User: The target is the retropepsin domain-containing protein from Austropuccinia psidii MF-1.

Target sequence: MTVCIDNSQHPLIIDSGAHCSIVARNYLENHFSNWEKQLLPAKAKNFKSASGKMTSIGTIIKEIIIPHRKGNIRLNPEFVVLDDAHIQGFLLGTDYQRMYGIGIYNGKNRNITIGTNNENKFSLDI

Starting binder: LPPPPDRDGQTRPVPQPNADPGVLAAANRRFDRNKPLLIALRHEFADDERRVERFRRFYRELQRLAWQGTAAESLAGMRRLLARVEAAAQ

Expert: All structures and binding changes here are computed predictions, not measurements.

User: The first trial makes the binder mutations R12Q and Y59V. R12 has no steady contact, while Y59 rests on target I61 and hydrogen-bonds to the backbone of target N76. Does this variant at least match the starting design?

Expert: No, it is predicted to fall short, and the model cannot place it confidently. Valine is short and has no hydroxyl, so it probably cannot bridge those two target residues, though R12Q may contribute.

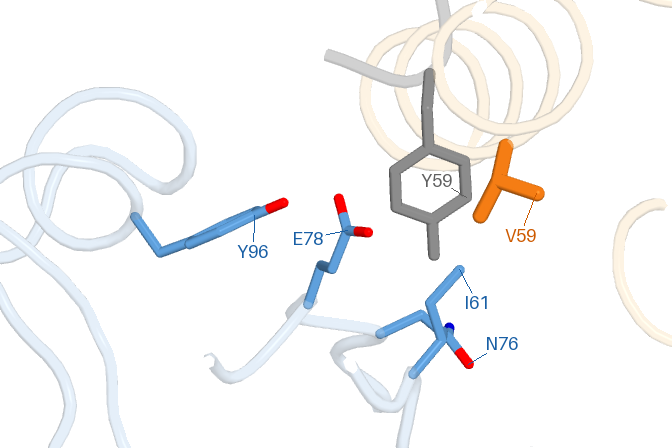
Y59V beside target I61, N76, E78 and Y96, with the old side chain gray, the new one orange and target residues blue. Here and below, any dashes link polar atoms that lie close in one sampled model; only those that persist from model to model count as bonds in the text.

User: Suppose we swap in Q10S, E49Y and Y59F. Q10 has no steady partner, E49 grazes target A42 and K43, and Y59 has those same contacts. Does the binder hold on differently?

Expert: Yes, its predicted hold weakens, with no reliable pose. Phenylalanine keeps the ring but, like valine, lacks the hydroxyl. That suggests the hydrogen bond to target N76 matters, although neither trial changes Y59 alone.

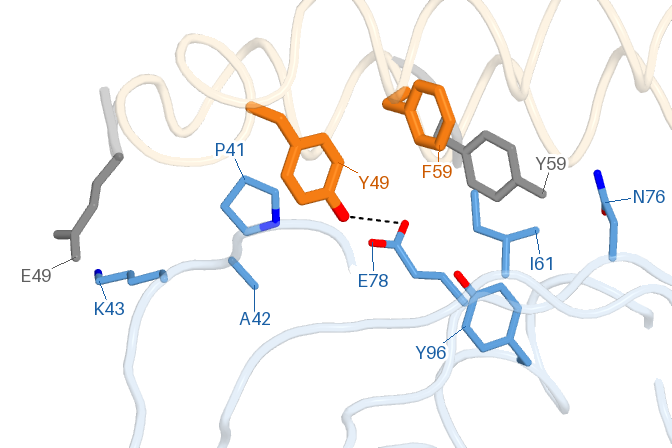
Y59F and E49Y near target A42, K43, I61 and N76.

User: Binder F31 lies against target N76, and binder R56 packs and forms a salt bridge with target E78. Is the F31V, R56V variant predicted to bind more strongly?

Expert: No, it is predicted to bind more weakly, and its placement is uncertain. Both side chains lose reach and one loses its charge, so either mutation could be responsible.

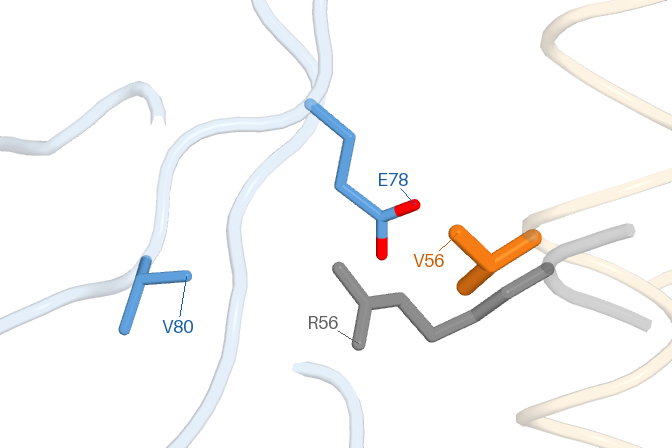
R56V with target E78 and V80.

User: Do P2E, E49Y and Q68S make a better or worse binder? P2 has no steady contact, E49 skims target A42 and K43, and Q68 hydrogen-bonds to the backbone of target R98 and M99.

Expert: Neither; predicted binding stays comparable. Binder E2 gains a salt bridge to target K108, while Y49 and S68 only brush the target. The pose shifts, adding contacts from binder L24, N28 and F31 to target G71, N72 and R74, but separating binder R56 from target E78 and binder Y59 from target I61. Gains may offset losses, and the starting design remains the running best.

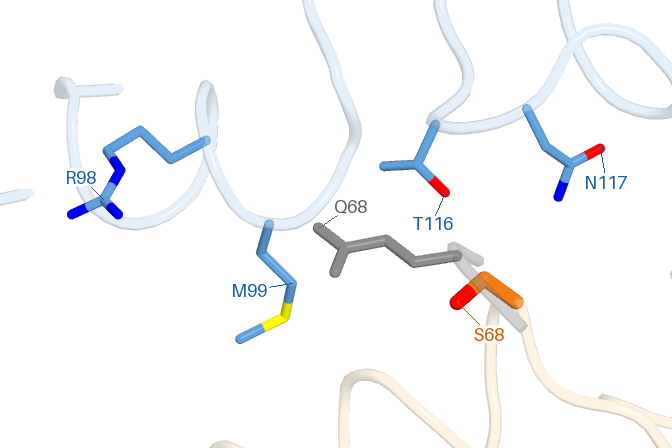
Q68S near target R98, M99, T116 and N117.

User: Which way do E49F and E53F shift affinity? Both sit in the binder's second helix, where E49 lightly touches target A42 and K43 and E53 has no steady partner.

Expert: Downward; predicted affinity drops, and no clear pose emerges. Removing two acids near target lysines may cost some attraction. Since a tolerated variant carried E49Y, E53F or the combination is the likelier cause.

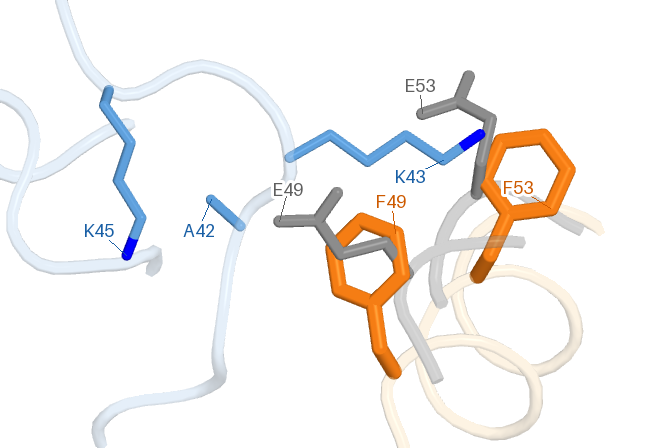
E49F and E53F near target A42, K43 and K45.

User: Binder D32 forms a salt bridge with target R74 but sits near the like-charged target E63. The backbone of binder A66 hydrogen-bonds to target N120. Are D32E and A66Y harmful or helpful?

Expert: Neither, by prediction, so neither is kept. E32 loses the bridge and stays near target E63, while Y66 adds packing and another hydrogen bond to target N120. In the shifted pose, binder E49 also pairs with target K43. These changes may cancel out.

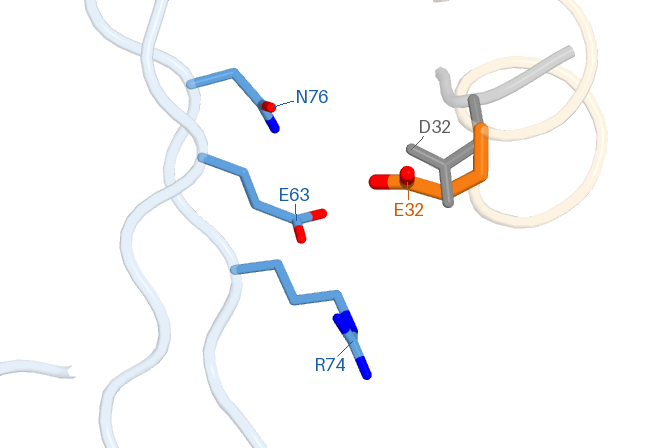
D32E with target E63, R74 and N76.

User: Next are Q10V, Q16D and R42M. Q10 has no steady contact and Q16 grazes target K121. R42, in the first helix, packs on target L40, hydrogen-bonds to target T59 and the P41 backbone, and pairs with target E78. Does this variant measure up to the running best?

Expert: Yes, it is predicted to surpass it by a wide margin and becomes the running best. M42 keeps only the L40 packing, and V10 and D16 make no steady contact. The binder resettles, bringing its H43 onto target Q38, its V52 onto target P41 and its W67 backbone into a hydrogen bond with target T116, though W67 leaves target F122. Methionine may suit the leucine and ease crowding of positive charges around target E78, but its effect is not isolated.

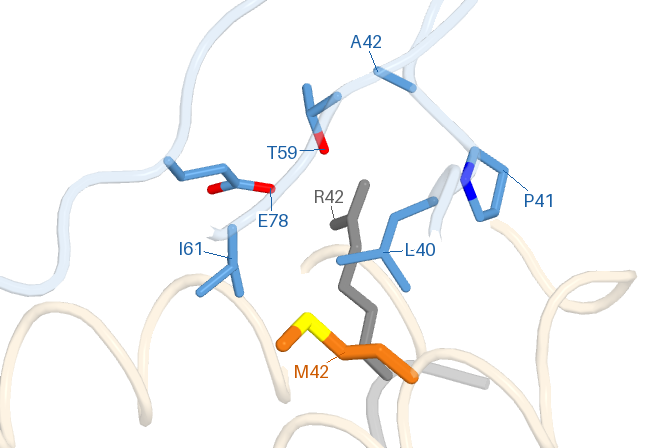
R42M with target L40, P41, T59 and E78.

User: Binder R56 now hydrogen-bonds to target T59 and the P41 backbone, besides pairing with target E78. Binder I39 rests on target I61. Do I39V and R56M change the hold?

Expert: Yes, the predicted hold is far weaker, with no dependable pose. R56 has taken over the hydrogen bonds R42 made, and methionine cannot supply them or the charge. The smaller V39 may also pack less well.

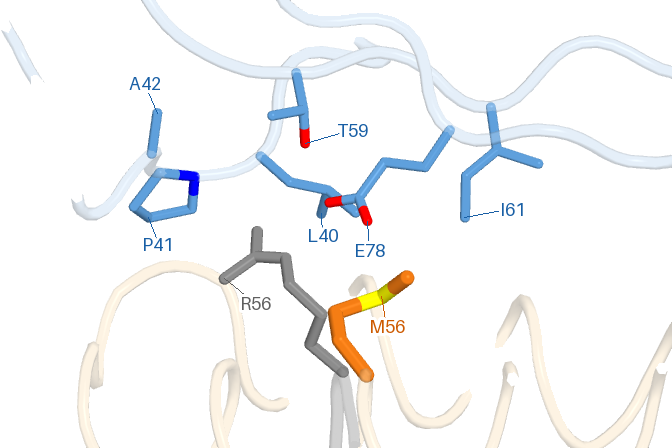
R56M with target P41, T59 and E78.

User: Binder R60 forms a salt bridge with target E78 and lies on target M99. A83, in the third helix, has no steady contact. Is the R60H, A83E variant predicted to bind more strongly?

Expert: Yes, it is, and both mutations join the running best. H60 hydrogen-bonds to target E78 and Y96, E83 makes no steady contact, and binder E49 slips off target K43. The compact histidine plausibly fits between its two polar partners better than arginine, though A83E could help indirectly.

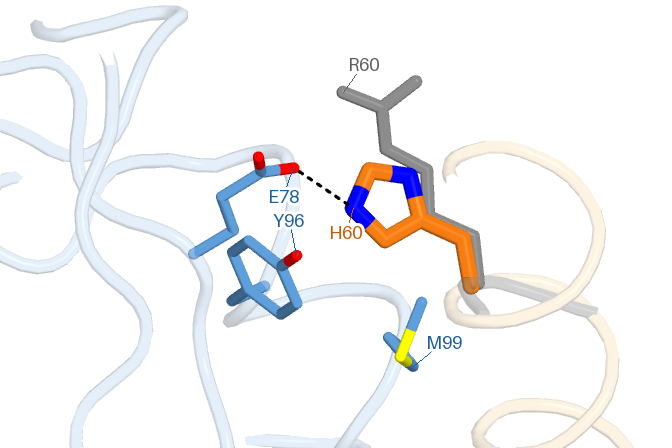
R60H with target E78, Y96 and M99.

User: Do A46P and Q63I make it better or worse? Binder A46, in a loop, touches target P41. Binder Q63 packs against target N76, M99 and Y100, hydrogen-bonding to Y100 and the N76 backbone.

Expert: Much worse in the prediction, which finds no convincing pose. Isoleucine cannot make the glutamine's side-chain hydrogen bonds, and proline may distort the loop.

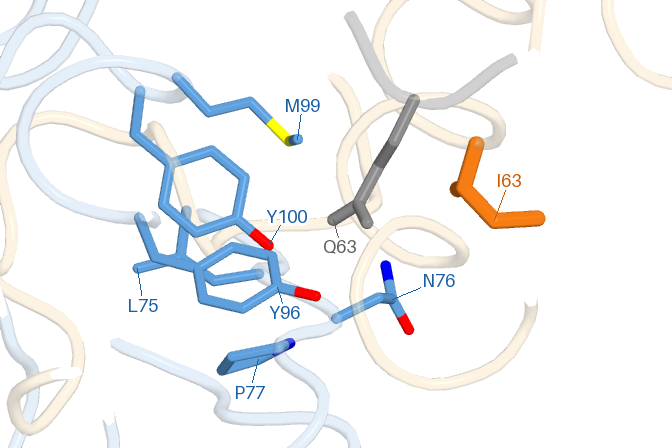
Q63I, overlaid on the earlier design's pose, with target N76, M99 and Y100.

User: Which direction does affinity take with P13Q and K35Y? P13 has no steady partner. K35 forms a salt bridge with target E63, and both packs on and hydrogen-bonds to target N76.

Expert: Neither; predicted affinity is about the same, so the running best stands. Y35 keeps both N76 interactions without the bridge, Q13 makes no steady contact, and binder P15 settles on target F122. Reaching target N76 may matter more here than charge.

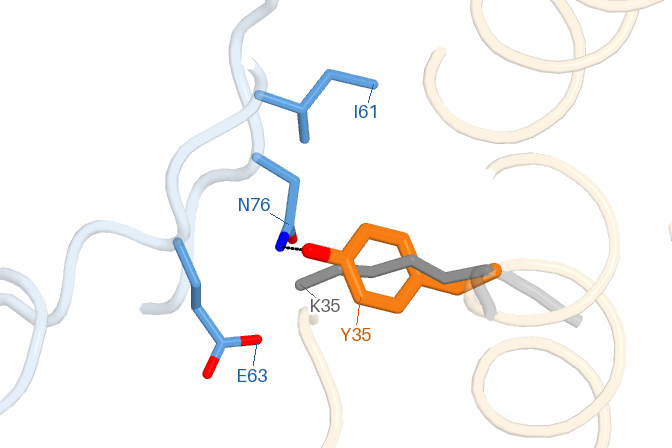
K35Y with target I61, E63 and N76.

User: P36D and L38M alter two residues in the binder's first helix, neither in steady contact with the target. Harmful or helpful?

Expert: Helpful, according to the prediction, and this becomes the running best. Neither new residue makes steady contact. As the pose adjusts, binder R64 packs on target M99, while binder Q68 lets go of target M99 and T116. The contacts do not explain the gain; replacing a proline within a helix may change its shape or stability.

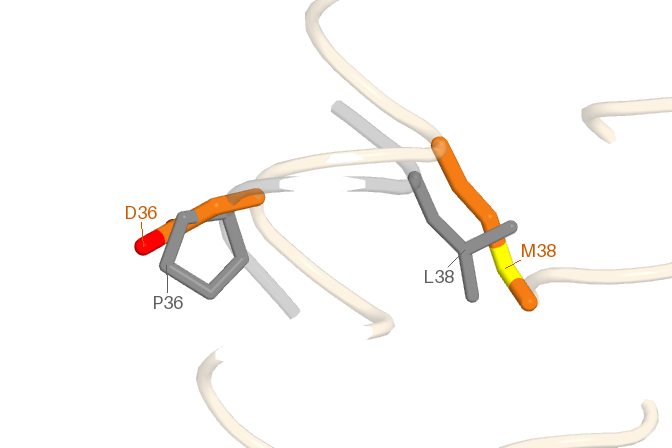
P36D and L38M, with no target residue close enough to draw.

User: Consider P5E, R12K and R64K. Binder P5 sits on target N72, R12 brushes target N72 and R74, and R64 lies on target M99. Does this variant match the running best?

Expert: No, it is predicted to fall far short. K64 still packs on target M99, but E5 and K12 have no steady contact, and binder F31 leaves target N76. The binder's N-terminal segment may be losing a useful foothold, though no single mutation can be blamed.

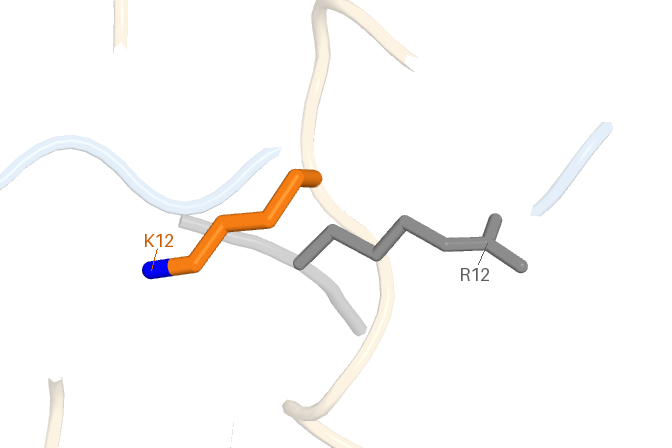
R12K, with no target residue close enough to draw.

User: Binder L1 touches target Q9, and binder H43 lies against target Q38 and L40. Do L1I and H43F alter its grip?

Expert: Yes, the modelled grip is much weaker, and the pose is unresolved. L1I is conservative, so H43F is the likelier cause: a larger, nonpolar ring may fit poorly beside the target glutamine.

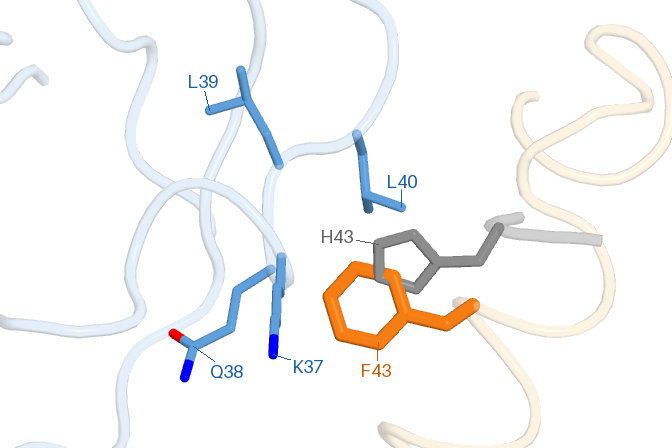
H43F with target K37, Q38, L39 and L40.

User: Is the F31T, R56N variant predicted to bind more strongly? F31 rests on target N76. R56 now packs on target K43 and E78, pairs with E78 and hydrogen-bonds to the target's P41 backbone.

Expert: No, far more weakly, with no trustworthy pose predicted. Asparagine can donate hydrogen bonds but is probably too short to span that site, and it is uncharged. Threonine also gives up the ring at binder position 31.

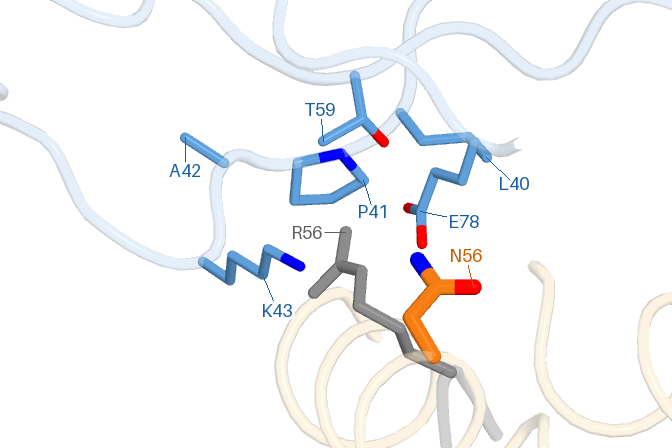
R56N, overlaid on the earlier design's pose, with target P41, K43 and E78.

User: Do P5N, R56D and W67F make a better or worse binder? P5 and R56 have the contacts already described. W67 nestles against target L75, Y100, I114 and G115, and its backbone hydrogen-bonds to target T116.

Expert: A much worse one is predicted, without a credible pose. Aspartate would face the like charge of target E78, phenylalanine would cover less of the hydrophobic patch, and asparagine may loosen the N-terminal segment. Any could contribute.

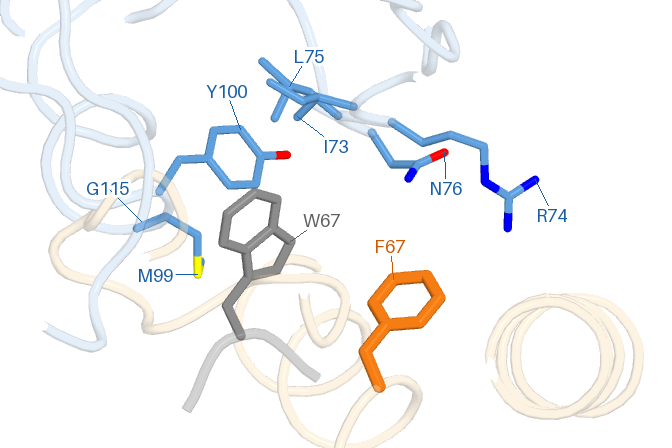
W67F, overlaid on the earlier design's pose, with target I73, L75, Y100 and G115.

User: Where do D32G and R56L move affinity? Binder D32 pairs with target R74 near target E63, and R56 spans target P41, K43 and E78.

Expert: Sharply downward in the prediction, with no settled pose. Leucine, like every replacement tried for R56, lacks its positive charge and hydrogen-bonding reach. Glycine removes another salt bridge and may weaken the first helix.

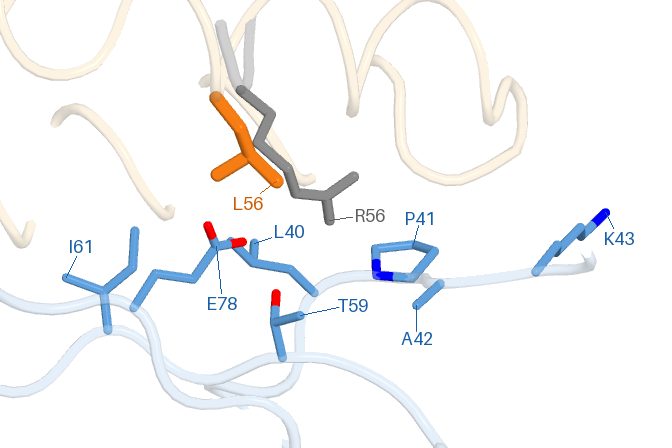
R56L with target P41, K43, T59 and E78.

User: Binder P2 packs on target C4, T11 in the binder's strand lies on target R74, and A46 just reaches target P41. Are P2V, T11Q and A46F harmful or helpful?

Expert: Very harmful, the model suggests, and it cannot place the binder with confidence. Phenylalanine may be too bulky beside target P41, and glutamine favors a strand less than threonine does, but the cause is unclear.

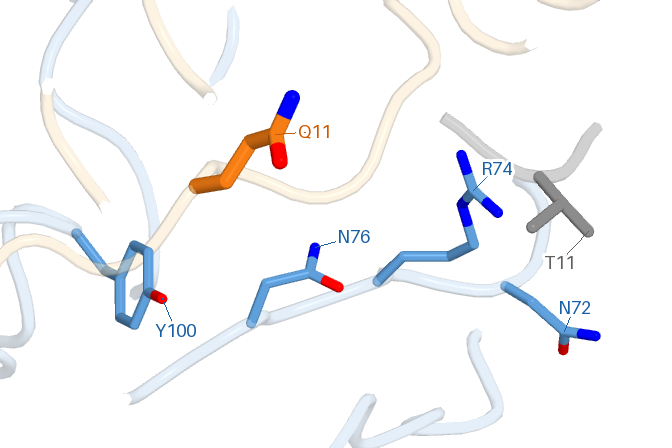
T11Q, overlaid on the earlier design's pose, with target N72, R74 and N76.

User: Take P17E, F31Q and K35P. Binder P17 touches target N120, while F31 packs on target N76 and K35 hydrogen-bonds to it. Does this variant clear the bar set by the running best?

Expert: No, predicted binding is far below it, and the pose is uncertain. Unlike the tolerated tyrosine at position 35, proline offers no side-chain hydrogen bond and may kink the helix. Losing the F31 ring or the P17 contact could add to that.

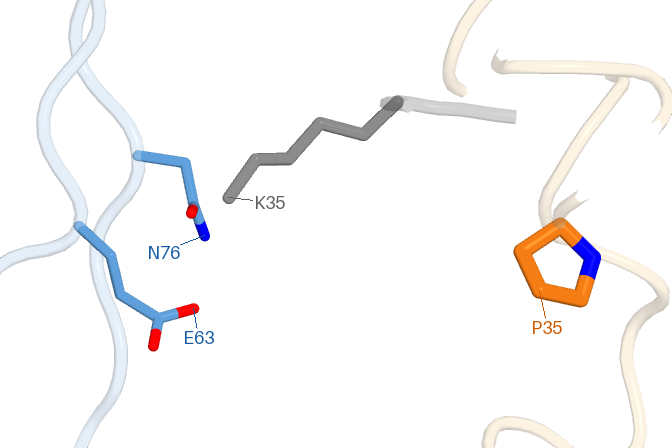
K35P, overlaid on the earlier design's pose, with target E63 and N76.

User: Which design is best overall, and what does this target want?

Expert: The best carries Q10V, Q16D, P36D, L38M, R42M, R60H and A83E. It is predicted to bind far better than the start, with a confidently modelled interface.

Final binder: LPPPPDRDGVTRPVPDPNADPGVLAAANRRFDRNKDLMIALMHEFADDERRVERFRRFYHELQRLAWQGTAAESLAGMRRLLERVEAAAQ

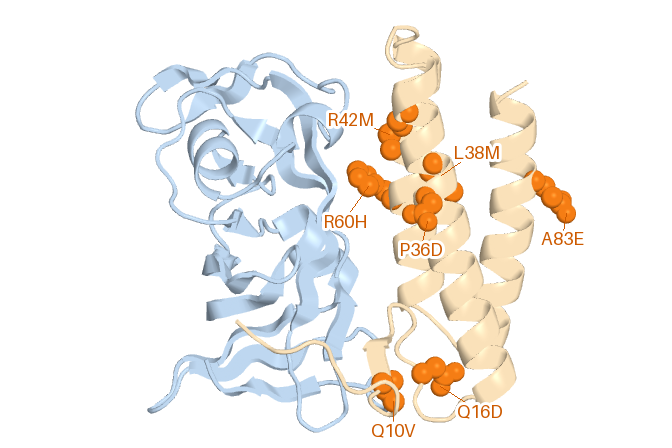
The whole final complex, with the target pale blue, the binder pale orange and the side chains changed from the start as orange spheres.

The predictions favor a second helix with a long cation, R56, at target E78 and the P41 backbone, and a compact polar ring, H60, between target E78 and Y96. They favor binder Y59 and Q63 hydrogen-bonding to the target's N76 backbone, and a large aromatic, W67, on target L75, Y100 and I114.

In the first helix, they favor F31 and a hydrogen-bonding side chain at position 35 against target N76, hydrophobic I39 and M42 on target I61 and L40, and H43 beside target Q38. The binder's N-terminal segment adds packing on target N72 and R74, and a backbone hydrogen bond from V10 to N72.

They argue against replacing binder R56, shrinking F31, removing the polar groups of Y59 or Q63, putting proline at position 35, or changing position 46 to a bulky or rigid residue. Because mutations always came in groups, each of these preferences is an inference.